# Side-chain edits at the interface of a nanobody and a response regulator

The surface covered by this nanobody (VHH) lay on an Actinomycetes response regulator transcription factor. It comprised a helix face mixing acidic and nonpolar side chains, together with the tail of the chain shown, which may be a single domain of the protein.

Target sequence: MTERLMDLVSTGRATASPDPRLDRLSEREVEVLTRVGLGETNDEIASALHLSPATARTYVSRILAKLSARDRPELVVIAHRSGLVR

Starting binder sequence: QVQLVESGGSLVQPGGSLRLSCAASGRTSELKTMGWFRQAPGKEREFVAAINLLVGTTNYADSAKGRFTLSRDNTKNTVYLQMNSLKPDDTAVYYCAAAEGFTLNLERFPDLYWGQGTQVTVSS

This is the structural model for those sequences.
């Protein structure tokens, strides 16, 4: 996990909303991102949203692209910083 | 147009419980987060709790943690604040708030919809 990610998580306080990058996401993509922020696996997300695991993985990949995030830990940071989770 | 109507405010003794409701009506499809603020006499309005309507994640102010529970019923466009172990310091007008954004940090969201408020009084 990068030092940047650890700093954001350790403060525990989300930055002011709205996060303009979230405007690029559909409602389903926001649901997936929120669950990523909760620490759910792709299998857990798939089960919760009645998707296949492959479809859940595709949503995560699309969210990474839309938010210009490098990996899943960066998505966790974004979810916390934007206030989707606490 | 979105309208928020609170109910359930009452006078209760210390240690008692109340359940507040907030029903949203009108163009509710754009609402993403709902929550509660409160304002005691002579004090600034303060954040109490928020819930993400899509996923059900919540955020509570420190003063509410462990005593208050926020829940939702999306079929009725309604959120509920269950308040237990009430103290005189909880006396306030409680306002429902709603946002078109997904953030649980409603106190920093620029354009909230507001209800008219419901009075909660905790007194012997």
């Amino acid at each position: 996990m990068t030092e940047r990610l650890m700093d954001l998580v350790s403060t525990g306080r989300a930055t002011a909303s709205p996060d303009p990058r979230l405007d690029r996401l559909s409602e389903r993509e926001v649901e997936v991102l929120t669950r990523v922020g909760l620490g759910e696996t792709n299998d857990e997300i798939a089960s919760a949203l009645h998707l296949s695991p492959a479809t859940a993985r595709t949503y995560v990949s699309r969210i990474l692209a839309k938010l210009s995030a490098r990996d899943r830990p960066e998505l966790v940071v974004i979810a916390h910083r934007s206030g989707l989770v606490r | 147009q979105v309208q928020l109507v609170e109910s359930g405010g009452s006078l209760v003794q210390p240690g008692g419980s109340l359940r507040l409701s907030c029903a949203a009506s009108g163009r509710t499809s754009e609402l993403k987060t709902m929550g509660w603020f409160r304002q005691a006499p002579g004090k600034e309005r303060e954040f109490v709790a928020a819930i993400n309507l899509l996923v059900g994640t919540t955020n509570y102010a420190d003063s509410a943690k462990g005593r208050f529970t926020l829940s939702r019923d999306n079929t009725k466009n309604t959120v509920y604040l269950q308040m237990n172990s009430l103290k005189p310091d909880d006396t306030a007008v409680y306002y429902c708030a709603a946002a078109e954004g997904f953030t649980l940090n409603l106190e920093r969201f620029p354009d909230l919809y507001w209800g008219q408020g419901t009075q909660v009084t905790v007194s012997s």

All structures and binding outcomes here came from prediction, and none was measured. Numbering runs sequentially along each chain and follows no antibody scheme.

In the starting model, the binder's CDR1 loop supplied Lys32 for a salt bridge with target Glu27, while CDR2 and CDR3 each reached both helix and tail. Every edit was made in the binder, and each variant was compared with the parent sequence, meaning the best design up to that point.

1. Arg108Trp replaced a CDR3 arginine that had no steady contact with the target. The variant was predicted to be about level with the parent sequence, which was kept. The binder shifted, the tryptophan lay against target Pro18 and Ser82, and binder Lys32 added packing with target Glu27. These extra contacts brought no evident benefit.

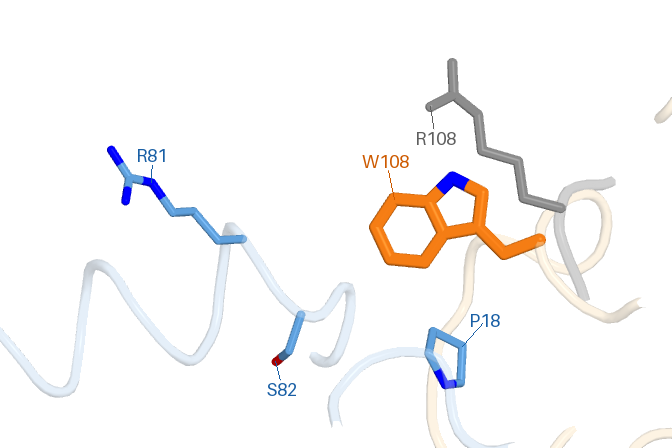
Arg108Trp near target Pro18, Arg81 and Ser82, with the old side chain gray, the new one orange and target residues blue. Each close-up shows one of several predicted models, with close polar atoms joined by dashes; the discussion ignores those that don't recur across predictions.

2. Thr57Glu and Phe102Tyr came together. Thr57, in CDR2, had touched target Leu38 and hydrogen-bonded to the backbone of target Leu84; Phe102, in CDR3, had rested on target Val30 and Leu84. Against the parent sequence, the prediction was far worse. No reliable placement of the binder emerged, and this variant alone could not show which edit was responsible.

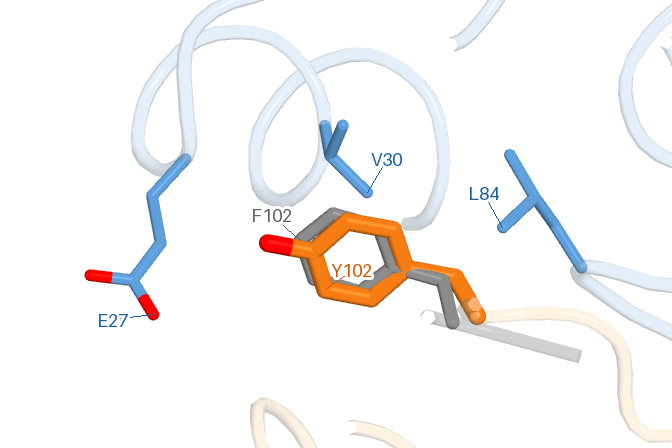
Phe102Tyr beside target Glu27, Val30 and Leu84.

3. Phe102Met exchanged the ring lying on target Val30 and Leu84 for a flexible chain. With this edit, the binder was expected to hold the target far less avidly. The model gave no trustworthy complex. Since methionine is also hydrophobic, the site probably needed the breadth or rigidity of a ring.

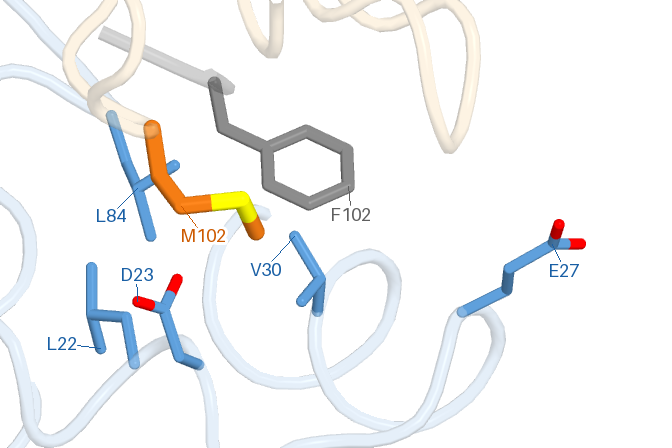
Phe102Met with target Leu22, Asp23, Glu27, Val30 and Leu84.

4. Leu104Met altered a CDR3 residue that leaned on target Val85 and Arg86 and shared a backbone hydrogen bond with target Gly83. Swapping in methionine left a much weaker predicted binder, with no dependable pose. Methionine can make the same backbone bond, so the loss plausibly reflected the fit of leucine's branched side chain.

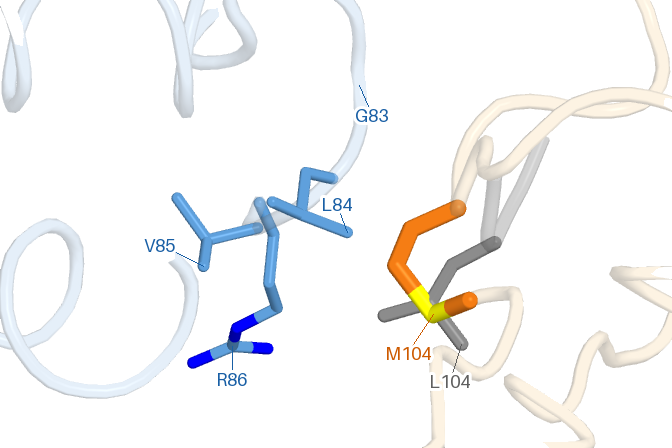
Leu104Met along target Gly83, Leu84, Val85 and Arg86.

5. Thr58Asn and Arg108Leu changed a CDR2 threonine that only grazed target Arg86 and a CDR3 arginine with no regular partner. In the computed complex, the pair reduced affinity. The binder's placement became uncertain, and the sparse original contacts did not explain why.

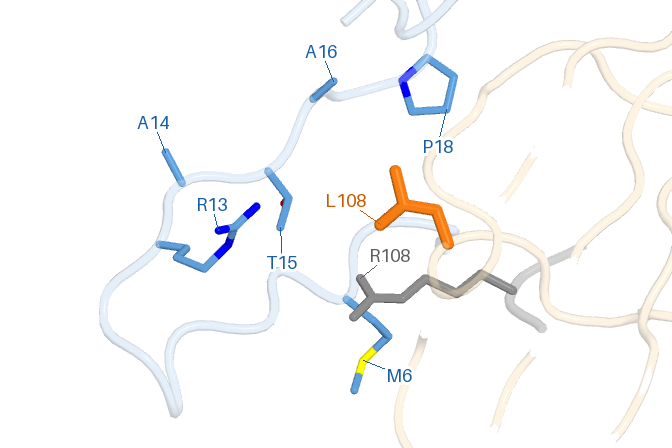
Arg108Leu near target Arg13, Ala14, Thr15, Ala16 and Pro18.

6. Leu54Asn was combined with Glu107Tyr. Leu54, in CDR2, had lain across target Glu27 and Glu31, whereas Glu107, in CDR3, had made no lasting contact. The prediction flagged this variant as far looser than the parent sequence, and no convincing pose remained. A shorter, polar residue may have covered the glutamates' nonpolar stems poorly, although the edits were not separated.

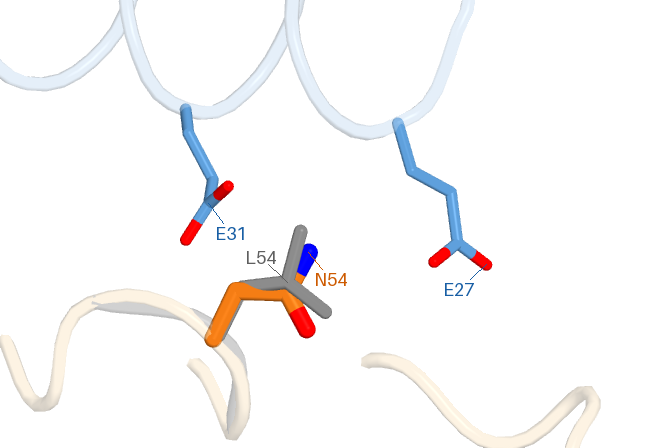
Leu54Asn beside target Glu27 and Glu31.

7. Pro110Ile replaced a CDR3 proline that did not consistently touch the target. The computed comparison came out roughly equivalent, and the parent sequence stayed. Isoleucine likewise found no steady partner, which probably explained the tolerance. Elsewhere, binder Lys32 and Arg108 gained packing against target Glu27 and Pro18, respectively.

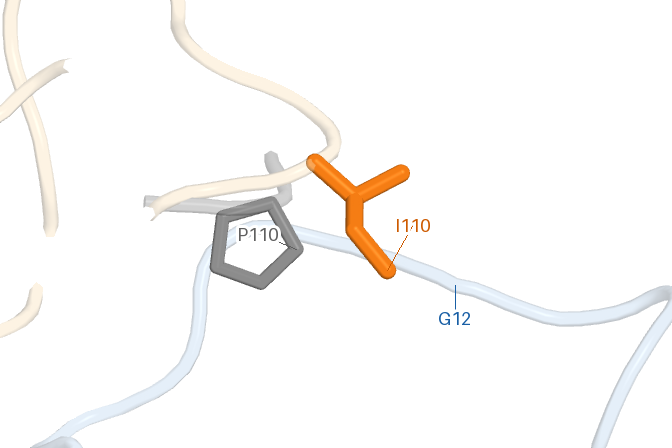
Pro110Ile shown with target Gly12.

8. Asn105Ser shortened a CDR3 residue that brushed target Gly83 and Arg86. With serine, the binder was predicted to bind less avidly, and it could not be placed with confidence. A smaller side chain may have left this edge of the interface underfilled, though such faint contacts offered little evidence.

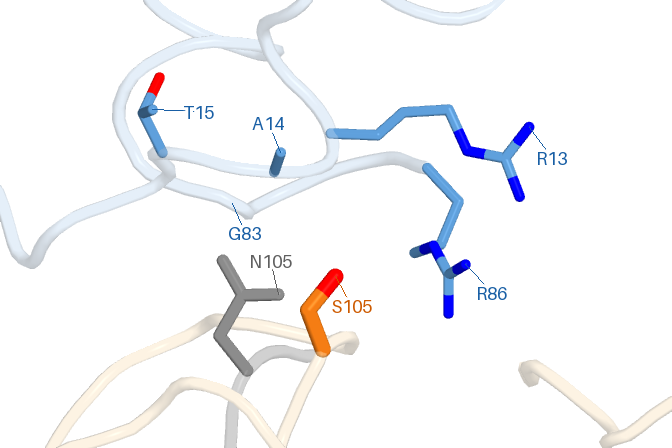
Asn105Ser with target Arg13, Ala14, Thr15, Gly83 and Arg86.

9. Phe102Thr put a small, polar residue where the ring had met target Val30 and Leu84. The swap produced a far weaker binder in the prediction, without a settled pose. Threonine presumably could not span that nonpolar patch, in keeping with the need for a ring suggested by methionine.

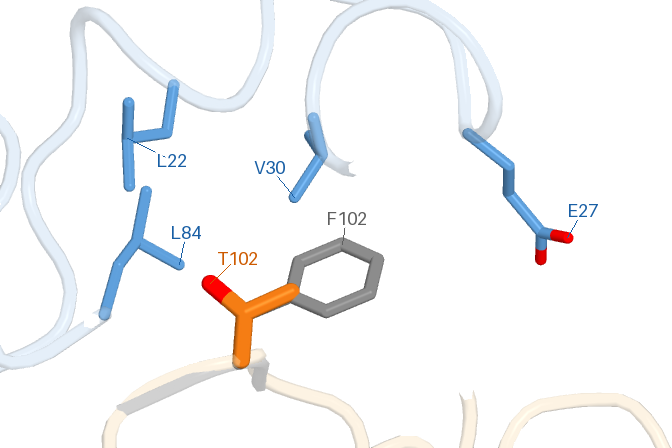
Phe102Thr near target Leu22, Glu27, Val30 and Leu84.

10. Leu54Ala trimmed the side chain covering target Glu27 and Glu31 to a methyl group. For the modelled complex, this was a strongly affinity-reducing change. No reliable contacts could be read, but this single edit implied that leucine's reach mattered. Even charged residues offer carbon atoms for a hydrophobic neighbor to cover.

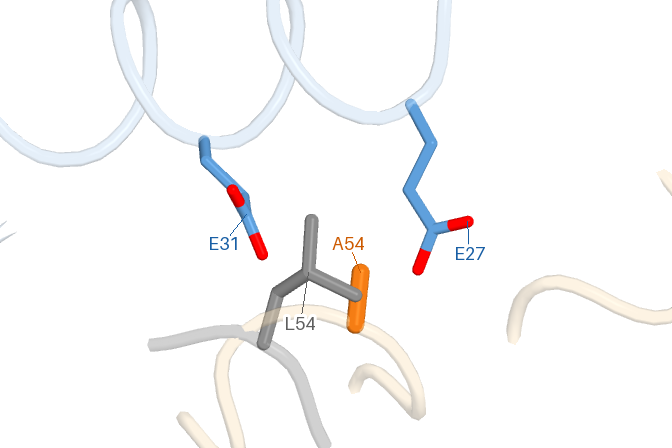
Leu54Ala beside target Glu27 and Glu31.

11. Leu54Phe placed an aromatic ring at the same position over target Glu27 and Glu31. Binding was predicted to be looser than for the parent sequence, though the drop was smaller than with alanine. The pose was again uncertain. Hydrophobic bulk seemed to compensate only partly for losing leucine's shape.

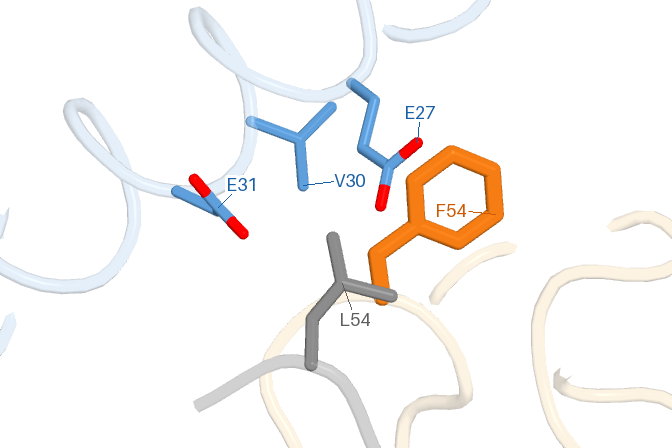
Leu54Phe with target Glu27, Val30 and Glu31.

12. Phe102Tyr, now alone, added a hydroxyl to the ring on target Val30 and Leu84. Its predicted binding was better, and it became the parent sequence. Tyrosine kept both contacts as the binder shifted, and binder Leu104 gained packing against target Gly83. No hydrogen bond appeared for the hydroxyl, so the benefit may have come from reseating the loop. This result also pointed to Thr57Glu as the likely liability in variant 2.

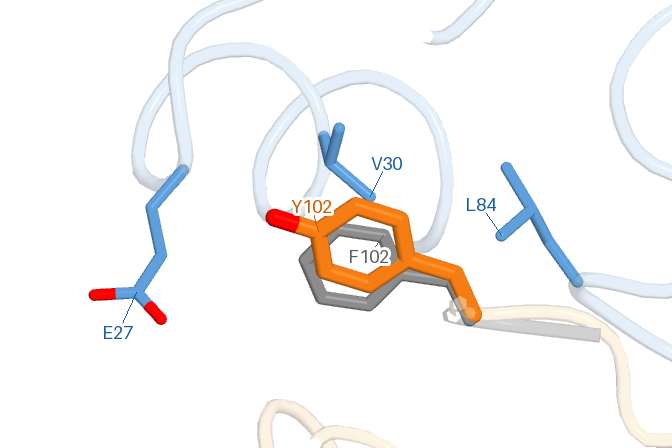
Phe102Tyr beside target Glu27, Val30 and Leu84, with the old binder overlaid on the new pose.

13. Asn52Ile and Gly101Arg changed a CDR2 asparagine that skimmed target Leu84 and a CDR3 glycine without steady contacts. With both, the binder was expected to bind far more avidly, and both were carried forward. Ile52 settled on target Leu84, while Arg101 lay along target Pro18 and Pro20 and formed a salt bridge with target Asp23. The pose shifted, bringing binder Tyr102 onto target Leu22. Binder Lys32 lost its salt bridge, and binder Val55 and Thr57 lost packing with target Arg35 and Leu38, respectively. The new nonpolar contacts and charge pair apparently outweighed those losses, but neither edit could be credited alone.

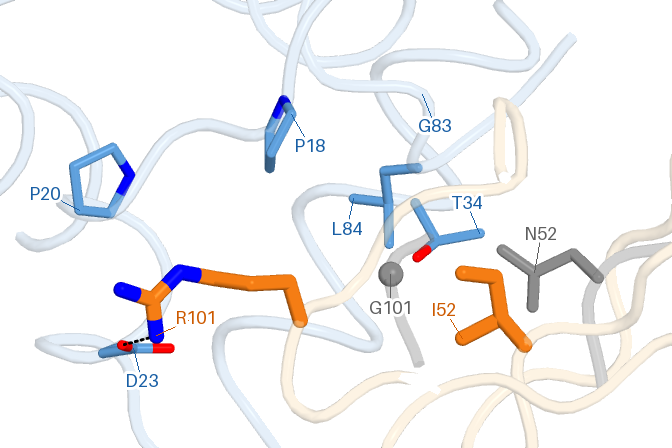
Gly101Arg and Asn52Ile with target Pro18, Pro20, Asp23, Thr34, Gly83 and Leu84.

14. Thr103Ser and Arg108Leu both fell in CDR3. Thr103 had touched target Pro18 and hydrogen-bonded to the backbone of target Ser82, while Arg108 had just reached target Ala16. Swapping in the pair left an about equally good predicted binder, and neither edit was kept. Ser103 preserved the hydrogen bond without the proline contact, and Leu108 met target Ser17. The hydroxyl at position 103 therefore seemed more important than the methyl group.

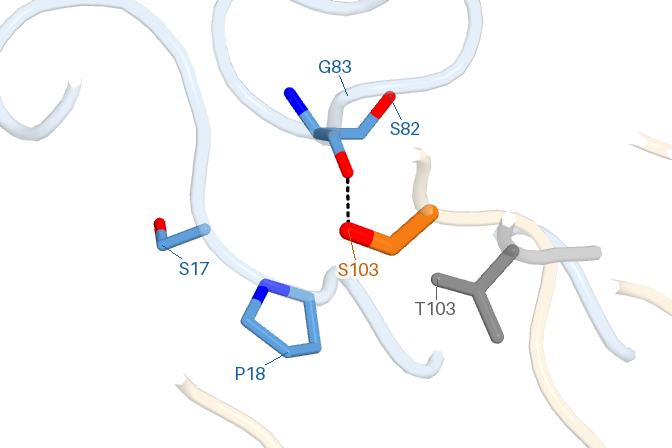
Thr103Ser near target Ser17, Pro18, Ser82 and Gly83.

15. Ile52Glu introduced a negative charge where isoleucine had rested on target Leu84. In the computed complex, the change sharply reduced affinity and left no credible pose. Burying a carboxylate against leucine would strip away its water without supplying a partner, a likely reason for the loss.

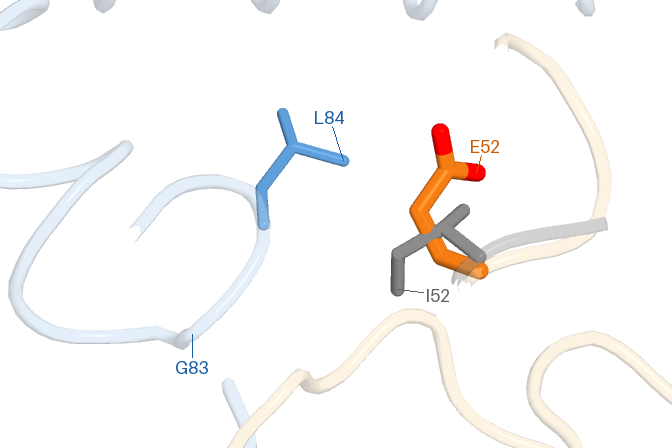
Ile52Glu beside target Gly83 and Leu84.

16. Tyr102Met removed the ring spanning target Leu22, Val30 and Leu84. The prediction marked the variant as much looser than the parent sequence, with its placement unresolved. Even with binder Ile52 and Arg101 present, position 102 appeared to require an aromatic side chain.

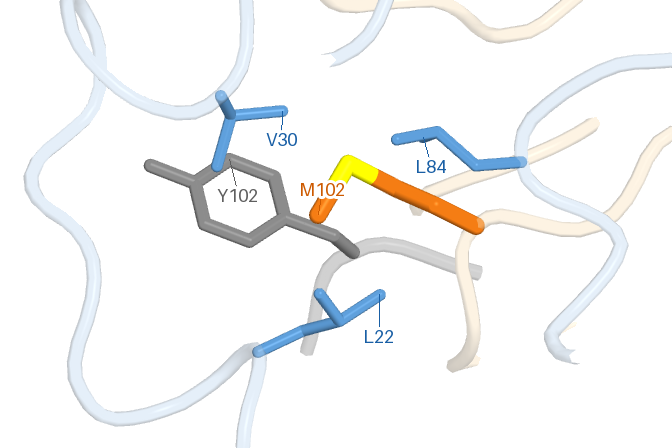
Tyr102Met with target Leu22, Val30 and Leu84.

17. Asn105Leu replaced an asparagine that by then lightly touched target Ala16, Arg81, Ser82 and Gly83. Compared with the parent sequence, it was computed to bind better, and the edit was adopted. Leucine nestled among target Ala16, Ser17, Pro18, Gly83 and Arg86. Binder Arg108 gained a hydrogen bond to the backbone of target Ala16 and packing with target Pro18, while binder Tyr102 lost its contact with target Leu84. Leucine probably filled the space between the target's loop and tail more snugly than asparagine or serine had.

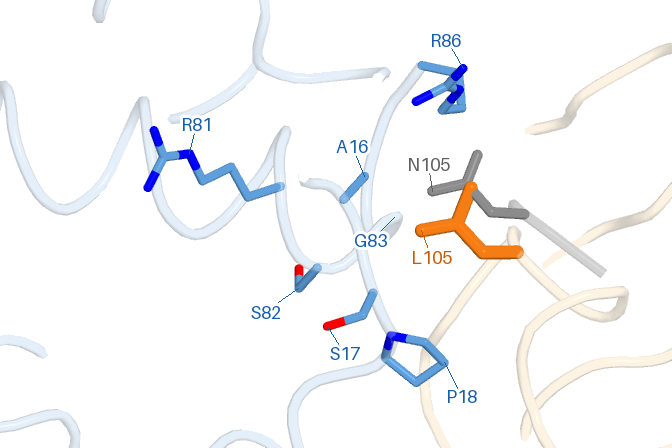
Asn105Leu with target Ala16, Ser17, Pro18, Arg81, Ser82, Gly83 and Arg86.

18. Leu54Asn was paired with Leu104Pro. Leu54 had covered target Glu27, Val30 and Glu31; Leu104 had lain against target Gly83, Val85 and Arg86, with a backbone hydrogen bond to that glycine. The swaps left a far weaker predicted binder and were discarded. Asn54 reached only target Glu27, and Pro104 only target Gly83, without the hydrogen bond. Binder Asn59, Thr103 and Leu105 lost interactions with target Arg86, Ser82 and Gly83, respectively, although binder Val55 gained packing with target Val30 and binder Thr57 with target Leu84. Proline lacks an amide hydrogen and constrains the backbone, so it may have disrupted pairing with the tail, but its share of the loss was not isolated.

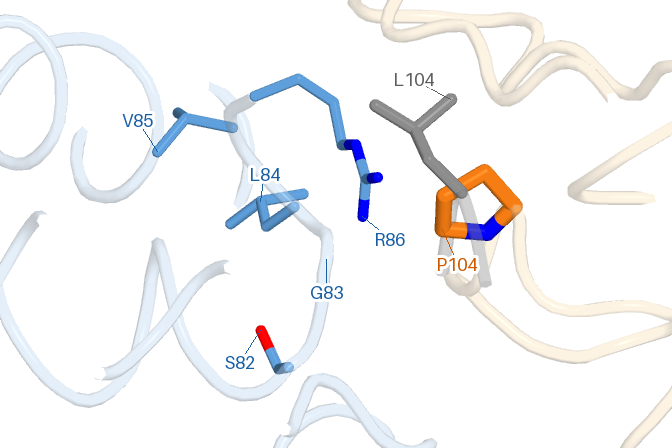
Leu104Pro along target Ser82, Gly83, Leu84, Val85 and Arg86.

The best design overall was variant 17, which carried Asn52Ile, Gly101Arg, Phe102Tyr and Asn105Leu. It had a confidently modelled interface and was predicted to bind far better than the starting design.

Final binder sequence: QVQLVESGGSLVQPGGSLRLSCAASGRTSELKTMGWFRQAPGKEREFVAAIILLVGTTNYADSAKGRFTLSRDNTKNTVYLQMNSLKPDDTAVYYCAAAERYTLLLERFPDLYWGQGTQVTVSS

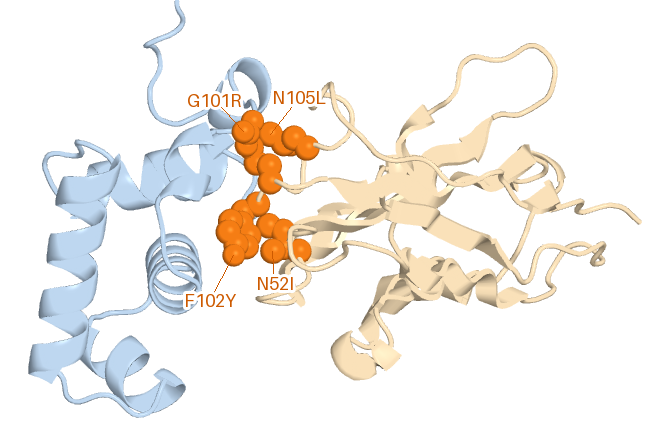
The whole final complex, with the target pale blue, the binder pale orange and side chains that differ from the start as orange spheres.

The predictions favored a binder whose CDR3 linked the target's helix face, its tail and its loop around Pro18. That meant an aromatic ring at binder position 102, preferably tyrosine, leucine at 104 with its backbone bonded to target Gly83, and leucine at 105. A small hydroxyl-bearing residue at 103 maintained the hydrogen bond to target Ser82. Arginine at 101, reaching target Asp23, and isoleucine at 52, covering target Leu84, were favored as a pair. Elsewhere in CDR2, the models preferred leucine at 54 and, on less direct evidence, threonine at 57.

The predictions disfavored methionine or threonine at binder position 102, alanine or phenylalanine at 54, methionine at 104, serine at 105, and glutamate at 52 and probably 57. Asparagine at 54 and proline at 104 were also suspect, though seen only in paired edits. Positions 108 and 110 accepted some changes without predicted gain. Across the interface, hydrophobic character alone seemed insufficient: the favored side chains also had a shape that suited the surface beneath them.